A binder for this site on a DUF3293 domain-containing protein from Idiomarina faces a problem of mixed chemistry. It must cover a largely helical surface of small and greasy side chains while accommodating the charged arginines and acids around them.

Target sequence: MDKQLMQAYQATNYVIDTQPPVTVRIGQSARALLKSATAIRSLSIITGYNPRSHRVSDAVNAAAHQRLRTAIHAVPGADIMATSVAQDPNQQWPDERGFLVANLSMEALSVLARGFDQHAVVWMPAPEFIAEVVVVDSSIA

Starting minibinder, 66 residues: SPEDWFEDFTENELAAFIVIFLIELASNGGAESISYERVEEILKEMSEESLKKLLRALIRILRRQQ

Folding the sequences together gives this model.
Amino acid sequence: MDKQLMQAYQATNYVIDTQPPVTVRIGQSARALLKSATAIRSLSIITGYNPRSHRVSDAVNAAAHQRLRTAIHAVPGADIMATSVAQDPNQQWPDERGFLVANLSMEALSVLARGFDQHAVVWMPAPEFIAEVVVVDSSIA
Amino acid sequence: SPEDWFEDFTENELAAFIVIFLIELASNGGAESISYERVEEILKEMSEESLKKLLRALIRILRRQQ
Repeated sequence: MDKQLMQAYQATNYVIDTQPPVTVRIGQSARALLKSATAIRSLSIITGYNPRSHRVSDAVNAAAHQRLRTAIHAVPGADIMATSVAQDPNQQWPDERGFLVANLSMEALSVLARGFDQHAVVWMPAPEFIAEVVVVDSSIA
Repeated sequence: SPEDWFEDFTENELAAFIVIFLIELASNGGAESISYERVEEILKEMSEESLKKLLRALIRILRRQQ
């Protein structure tokens, strides 16, 4: 893993579009996003923005975002719980929209992220839902 | 129609979706021996036309289950 990219992920604020918004950071539990009556095996954050870690136009990013939504929506057993925004607090990288997804397996998440040319995802498995960065394609960047 | 949902996908995105769809469907049926990596490798070598034909076939299977 590129040390600089890992540090960027660890510094990132993942703002979840819930009411009220919840911010998730690597190393923190996302359990606050859960309703106690719902059995959720995992949460994840995935984006289609800026594939291969190269900035592209807003229009290209918006189209990829919608394609990613379509793909996740069509997968049996997975649920989009909210949209997310990954924000660089140092403002050195633009905001990246993505999705908070329940119950997508790590293996499926990895395949999907690689298909959208993404380097890493955020993985938050039960029971603690502690957010961790998982590299899914080390050849990117 | 569902086929139109994927019209603007890149080949890699389409292949990735088909991989995860097949494996999640098979996992619900109890088939654990399917390798994501092996299926992904096979689908990545398919043309866009072939991937779209496969997608259409999968959609027909889903409709029959109802």

All structures and binding effects described here come from computation, not measurement. Each mutant is made from the template, the best design so far, and compared with it. Swaps are always in the binder.

## Mutant 1

Q: If Phe9Leu, Ala16Leu and Phe17Ile were the only differences from the template, would predicted binding remain the same?

A: No, it would fall sharply. In the template, loop residue Phe9 lies against the target's Arg67, Thr70 and Ala71. On helix 1, Ala16 meets target Val111, and Phe17 covers target Ala71 and Ala74. The mutant cannot be placed reliably, perhaps because it both removes broad rings and crowds a tight spot.

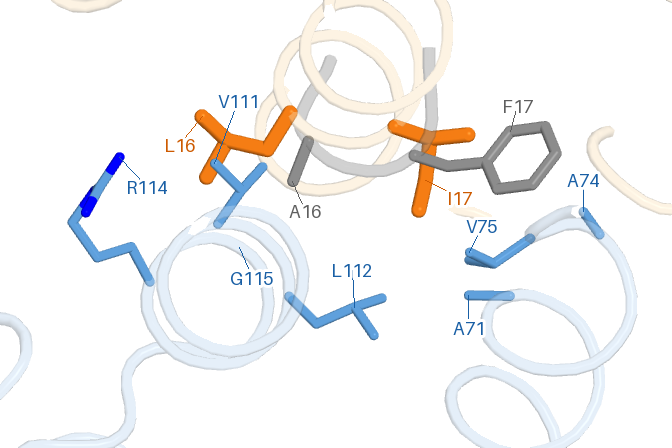
Ala16Leu and Phe17Ile near target Ala71, Ala74 and Val111, with old side chains gray, new ones orange and target residues blue. Throughout, dashed lines are the polar contacts of just the one model drawn; a bond that most other predictions lack is treated as absent in the text.

## Mutant 2

Q: Would the Ile23Met, Glu37Ile, Leu62Tyr variant be predicted to bind more weakly than the template, or more strongly?

A: More strongly, most likely. None of the old residues touches the target steadily. Now Met23 on helix 1 reaches target Glu107 and Ala108, while Tyr62 on helix 3 and the unchanged Glu24 meet target Pro76. Ile37 stays clear. Longer side chains plausibly widen the interface, and this becomes the template.

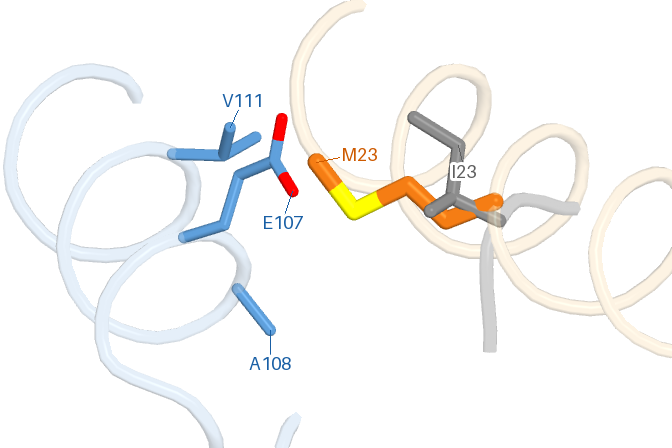
Ile23Met beside target Glu107, Ala108 and Val111.

## Mutant 3

Q: Which word fits the predicted binding of the Phe9Glu, Glu13Phe variant: stronger or weaker?

A: Weaker, by far, with no dependable pose. The swaps remove both Phe9's ring and the salt bridge from Glu13, on helix 1, to target Arg67. An acid and a ring are still present, but their positions evidently matter.

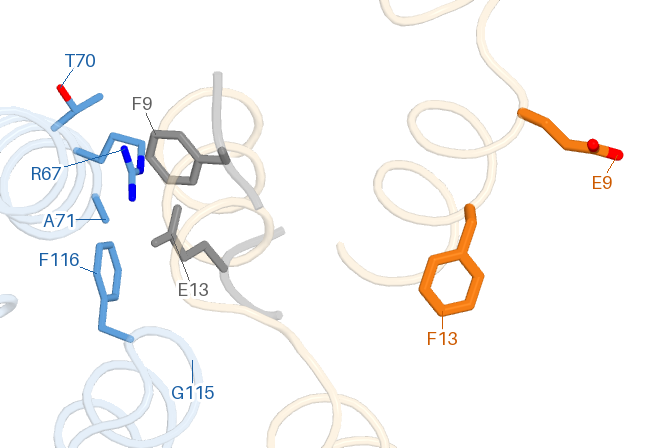
Phe9Glu and Glu13Phe, overlaid on the template's pose, near target Arg67, Thr70 and Phe116.

## Mutant 4

Q: With Asp8Glu and Phe9Glu, would the modelled binder hold the target more firmly?

A: No, less firmly. Loop position 8 only grazes target Arg67 with either acid. Glu9 keeps Arg67 but gives up Thr70 and Ala71, and binder Phe17 loses target Ala74. A nearby opposite charge seems a poor substitute for the ring's coverage.

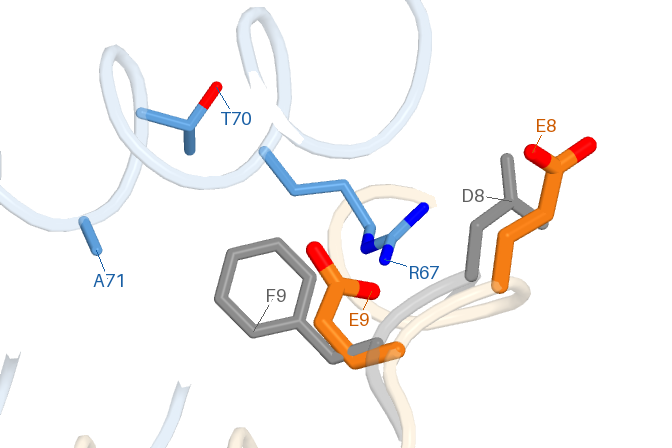
Asp8Glu and Phe9Glu beside target Arg67, Thr70 and Ala71.

## Mutant 5

Q: In the computational model, do Glu13Gln and Glu24Gln tighten or loosen the complex?

A: They tighten the modelled complex. Gln13 replaces the salt bridge to target Arg67 with a hydrogen bond and still touches target Phe116. Gln24, on helix 1, keeps target Pro76. Neutral amides may be cheaper than acids to bury against these nonpolar neighbours. Both swaps enter the template.

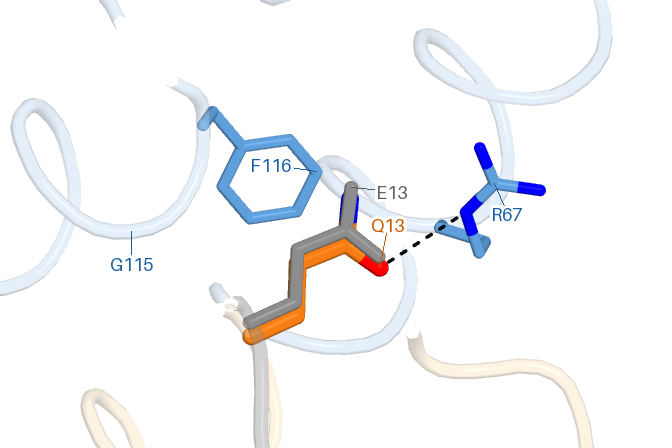
Glu13Gln with target Arg67, Gly115 and Phe116.

## Mutant 6

Q: Would predicted binding remain the same after Asn12Tyr, Gln24Val and Glu40Phe?

A: No, it would drop steeply. Tyr12 on helix 1 keeps target Gly115 and adds Asp117, while Val24 keeps target Pro76. On helix 2, Phe40 trades a salt bridge with target Arg114 for packing on Arg114 and Gly115. Binder Ile37 also reaches Arg114, and Glu41 forms a replacement bridge, so the contacts do not readily explain the loss.

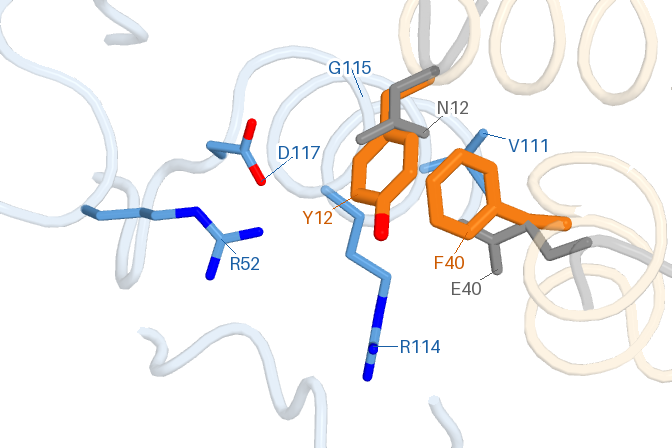
Asn12Tyr and Glu40Phe near target Arg114, Gly115 and Asp117.

## Mutant 7

Q: Would the Phe9Met, Asn12Ala variant be expected to bind more weakly or more strongly?

A: More weakly, most likely. Ala12 still touches target Gly115, and binder Phe17 picks up target Arg67. Met9, however, retains only Arg67, losing Thr70 and Ala71 just as glutamate did. Being greasy appears insufficient here without the ring's breadth.

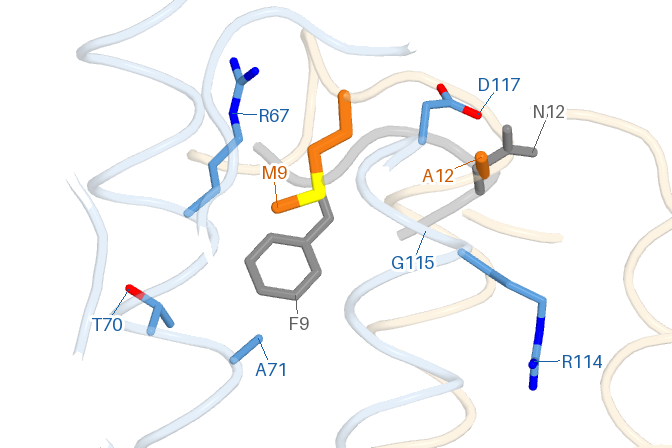
Phe9Met and Asn12Ala near target Arg67, Thr70, Ala71 and Gly115.

## Mutant 8

Q: Stronger or weaker: which describes predicted binding with Phe9Leu and Ala16Asp?

A: Much weaker, and the model finds no convincing placement. The ring at position 9 is gone, and a larger, charged group replaces the methyl facing target Val111. Either swap could be responsible.

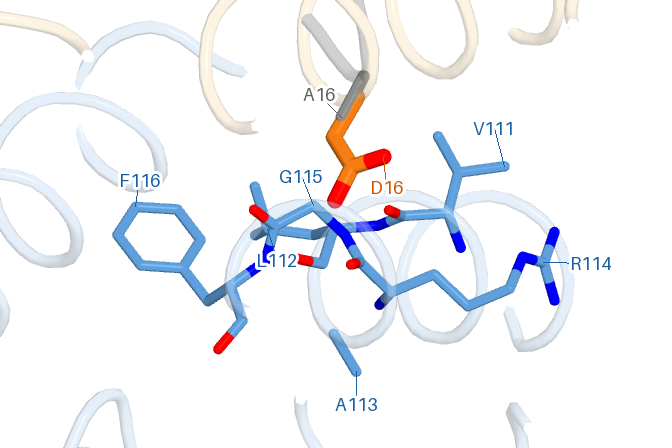
Ala16Asp, overlaid on the template's pose, near target Val111, Leu112 and Gly115.

## Mutant 9

Q: Would Met23Lys and Ile37Trp give the modelled binder a firmer hold?

A: No, a far less firm one, with its position left uncertain. The template's Met23 rests on target Glu107, Ala108 and Val111. Lysine might pair with the acid, but would also bring charge to two nonpolar residues. Ile37, on helix 2, has no steady target contact, though tryptophan's bulk could still interfere.

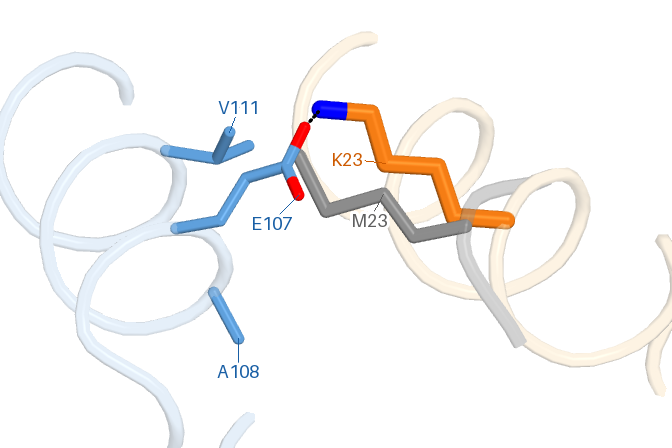
Met23Lys beside target Glu107, Ala108 and Val111.

## Mutant 10

Q: Do Trp5Leu, Gln13Ala and Ala16Gln tighten or loosen the computed complex?

A: They loosen it greatly, leaving no trustworthy pose. In the template, loop residue Trp5 covers target Thr70 and Ala74, Gln13 hydrogen-bonds to Arg67, and Ala16 sits against Val111. All three interactions are disturbed, so blame cannot be divided.

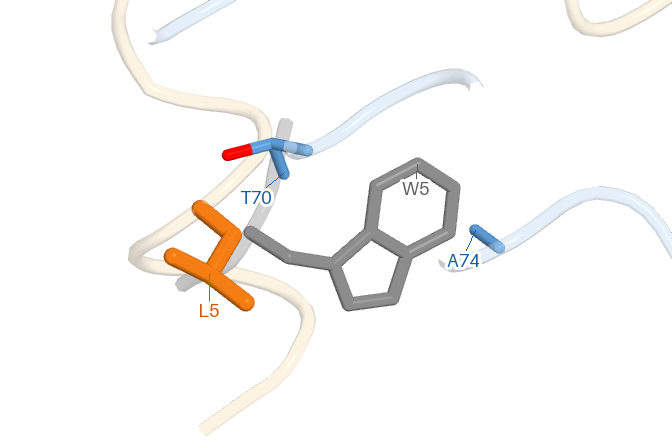
Trp5Leu, overlaid on the template's pose, beside target Thr70 and Ala74.

## Mutant 11

Q: If only Asn12Phe, Phe21Leu and Tyr62Met changed, would predicted binding stay level?

A: No, it would decrease greatly. Phe12 merely brushes target Gly115 and Asp117, whereas asparagine sat against Gly115. Position 21, on helix 1, grazes target Ala74 either way, and Met62 loses target Pro76. Thinner contact at both ends of the site may account for the drop.

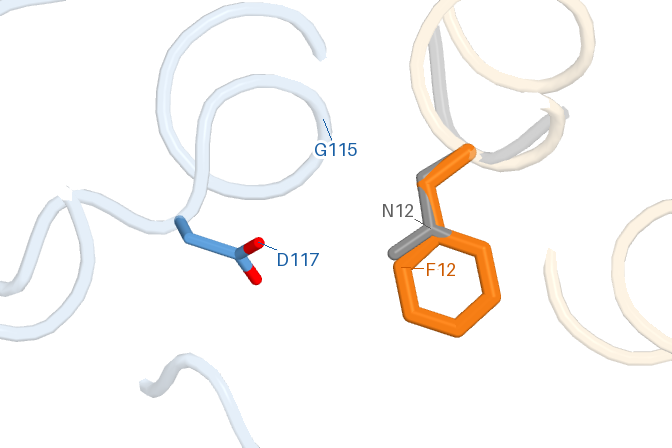
Asn12Phe near target Gly115 and Asp117.

## Mutant 12

Q: Would the Phe17Met, Leu54Lys variant be predicted to bind more weakly or more strongly than the template?

A: More strongly, most likely. Phe17 touches target Ala71 and Val75, whereas Met17 keeps just Ala71, and binder Asp8 settles against target Arg67. Position 54, on helix 3, has no steady contact before or after. Flexible methionine may let its neighbours seat better, though the contacts leave the cause open. The template takes both swaps.

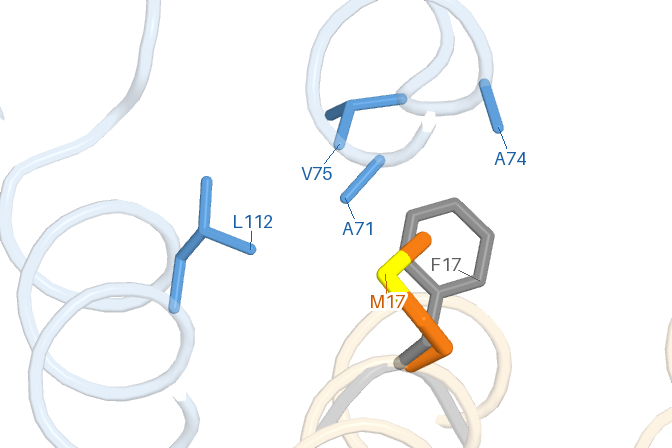
Phe17Met among target Ala71, Ala74, Val75 and Leu112.

## Mutant 13

Q: Is predicted binding stronger or weaker with Leu25Val, Tyr36Pro and Arg60Ala?

A: Stronger. Tyr36, on helix 2, has no steady target contact in this template, whereas Pro36 meets target Val111. Proline's compact, nonpolar ring plausibly suits that valine. Positions 25 and 60, on helices 1 and 3, stay off the interface but could contribute indirectly. All three swaps carry forward.

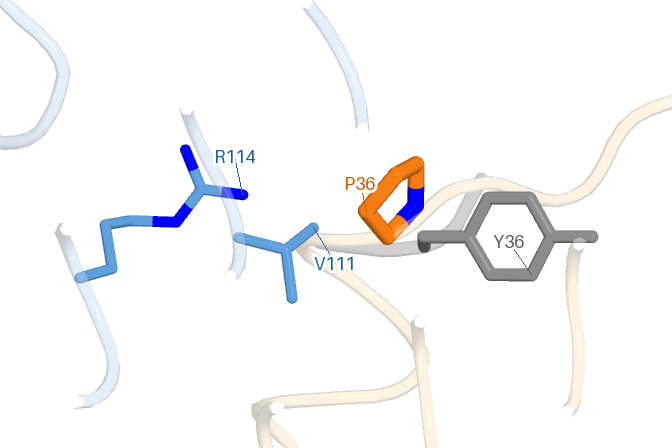
Tyr36Pro near target Val111 and Arg114.

## Mutant 14

Q: With Phe21Tyr and Met46Phe, would the binder be expected to grip more firmly?

A: No, less firmly. Phe21 now rests on target Pro76, and Tyr21 keeps that contact while adding a hydrogen bond to the backbone of target Ala74. Loop position 46 stays clear of the target. The new bond may not repay stripping water from the hydroxyl, or Phe46 may disturb the fold.

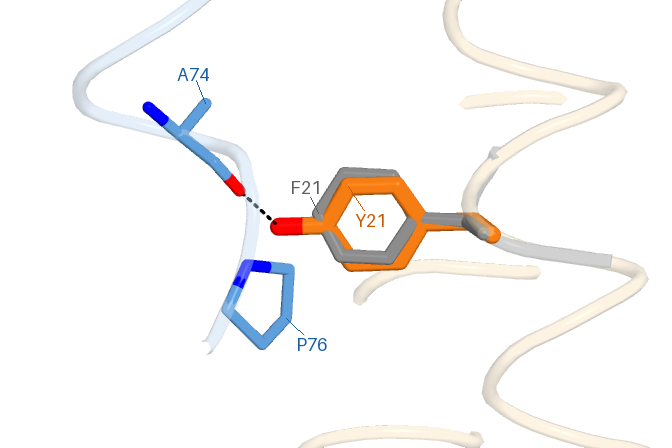
Phe21Tyr beside target Ala74 and Pro76.

## Mutant 15

Q: In the model, do Phe9Leu and Ala16Leu tighten or loosen the complex?

A: They loosen it severely, and no reliable pose emerges. The template's Phe9 still spans target Arg67, Thr70 and Ala71, and Ala16 still faces Val111. This repeats mutant 1 on a later template without Phe17Ile, suggesting that these two leucines suffice to upset the fit.

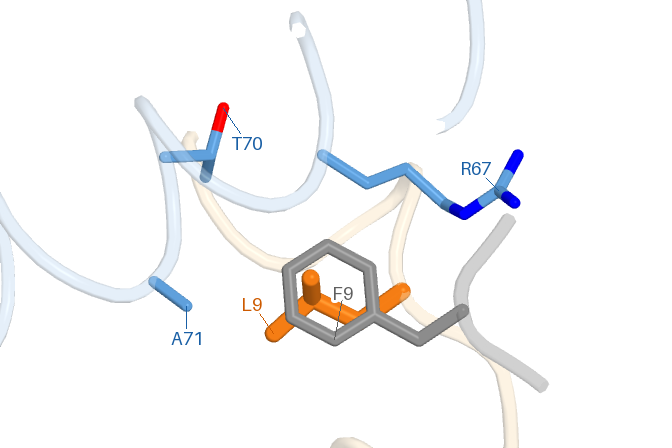
Phe9Leu beside target Arg67, Thr70 and Ala71.

## Mutant 16

Q: Would Gln13Asn, Ile20Leu and Glu40Pro leave predicted binding unchanged?

A: No, it would decrease. Asn13 preserves glutamine's contacts and adds a hydrogen bond to the backbone of target Gly115. On helix 1, Leu20 keeps target Ala108, Val111 and Leu112 but loses Val75. Pro40 forfeits the Arg114 salt bridge and only skims target Ile140 and Ala141. These losses probably outweigh the new bond.

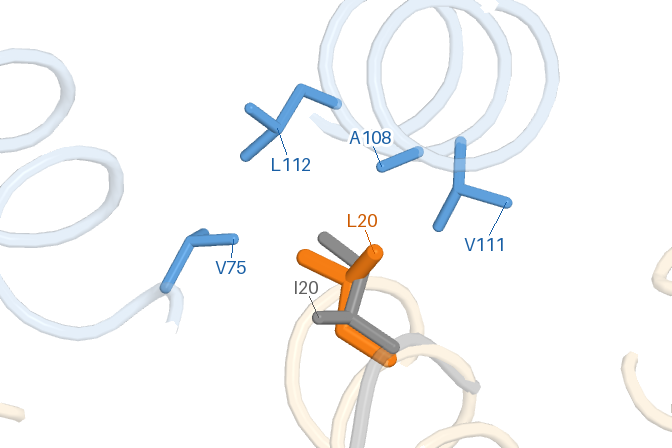
Ile20Leu among target Val75, Ala108, Val111 and Leu112.

## Mutant 17

Q: Would the Ala16Ile, Phe21Glu, Glu40Gln variant bind more weakly or more strongly in the prediction?

A: Far more weakly, most likely. Ile16 reaches target Leu112 and Gly115 as well as Val111, which may reflect crowding more than fit. Glu21 loses target Pro76 and scarcely reaches Ala74, and neutral Gln40 lets go of target Arg114.

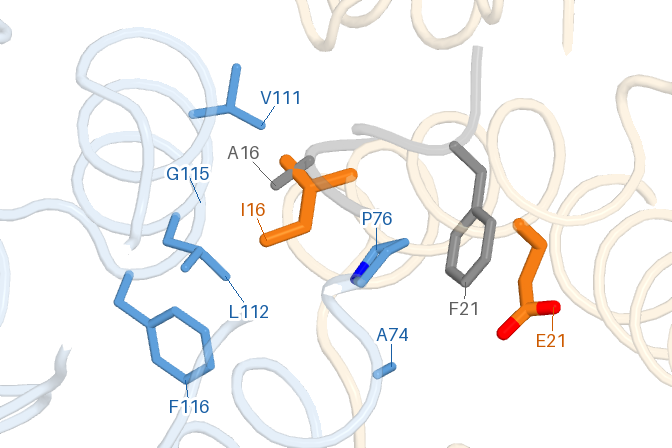
Ala16Ile and Phe21Glu near target Pro76, Val111, Leu112 and Gly115.

## Mutant 18

Q: Which word suits predicted binding after Gln13Val, Val19Ala and Phe21Leu: stronger or weaker?

A: Weaker. Val13 keeps target Phe116 but cannot hydrogen-bond to Arg67. Ala19, on helix 1, largely withdraws from target Val111, while Leu21 retains Pro76. Binder Asp8 exchanges packing on Arg67 for a backbone hydrogen bond, Met17 gains target Ala74, and Asn12 loses a hydrogen bond to target Asp117. The lost polar links and smaller side chains are plausible causes.

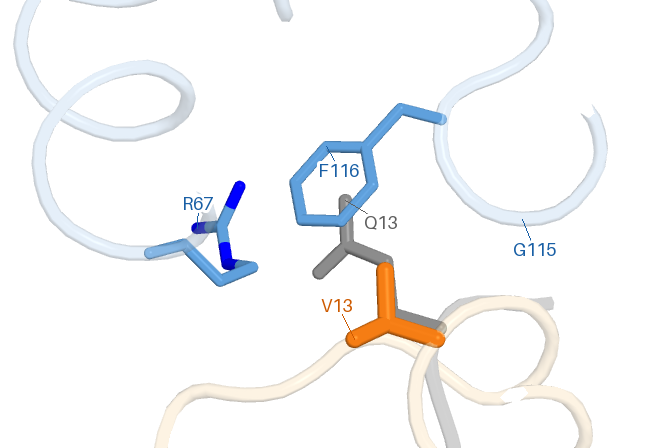
Gln13Val with target Arg67, Gly115 and Phe116.

## What this target wants

The best design is mutant 13, which also carries the swaps of mutants 2, 5 and 12. It is predicted to bind far better than the start, with a confidently modelled interface.

Final sequence: SPEDWFEDFTENQLAAMIVIFLMQVASNGGAESISPIRVEEILKEMSEESLKKKLRALIAIYRRQQ

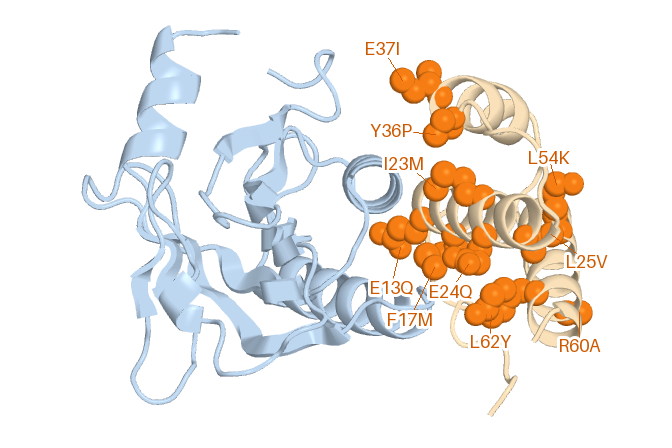
The final complex, with the target pale blue, the binder pale orange and side chains that differ from the start as orange spheres.

Because swaps came in groups, the preferences of single positions are inferences. The predictions favor a nonpolar core on binder helix 1: a small Ala16 and Val19 against target Val111, and Ile20 spanning target Val75, Ala108, Val111 and Leu112. Flexible methionines at 17 and 23 flank this core, and Pro36 joins from helix 2. They also favor rings around it, with Trp5 and Phe9 over target Thr70 and its neighbouring alanines, and Phe21 and Tyr62 beside Gln24 on target Pro76.

At the polar rim, they favor Gln13 hydrogen-bonding to target Arg67, Asn12 to Asp117, and an acid at 40 paired with Arg114. They argue against replacing Phe9, enlarging Ala16, putting rings at 12, or bringing charge to 21 or 23. An added contact or hydrogen bond is no guarantee of better predicted binding.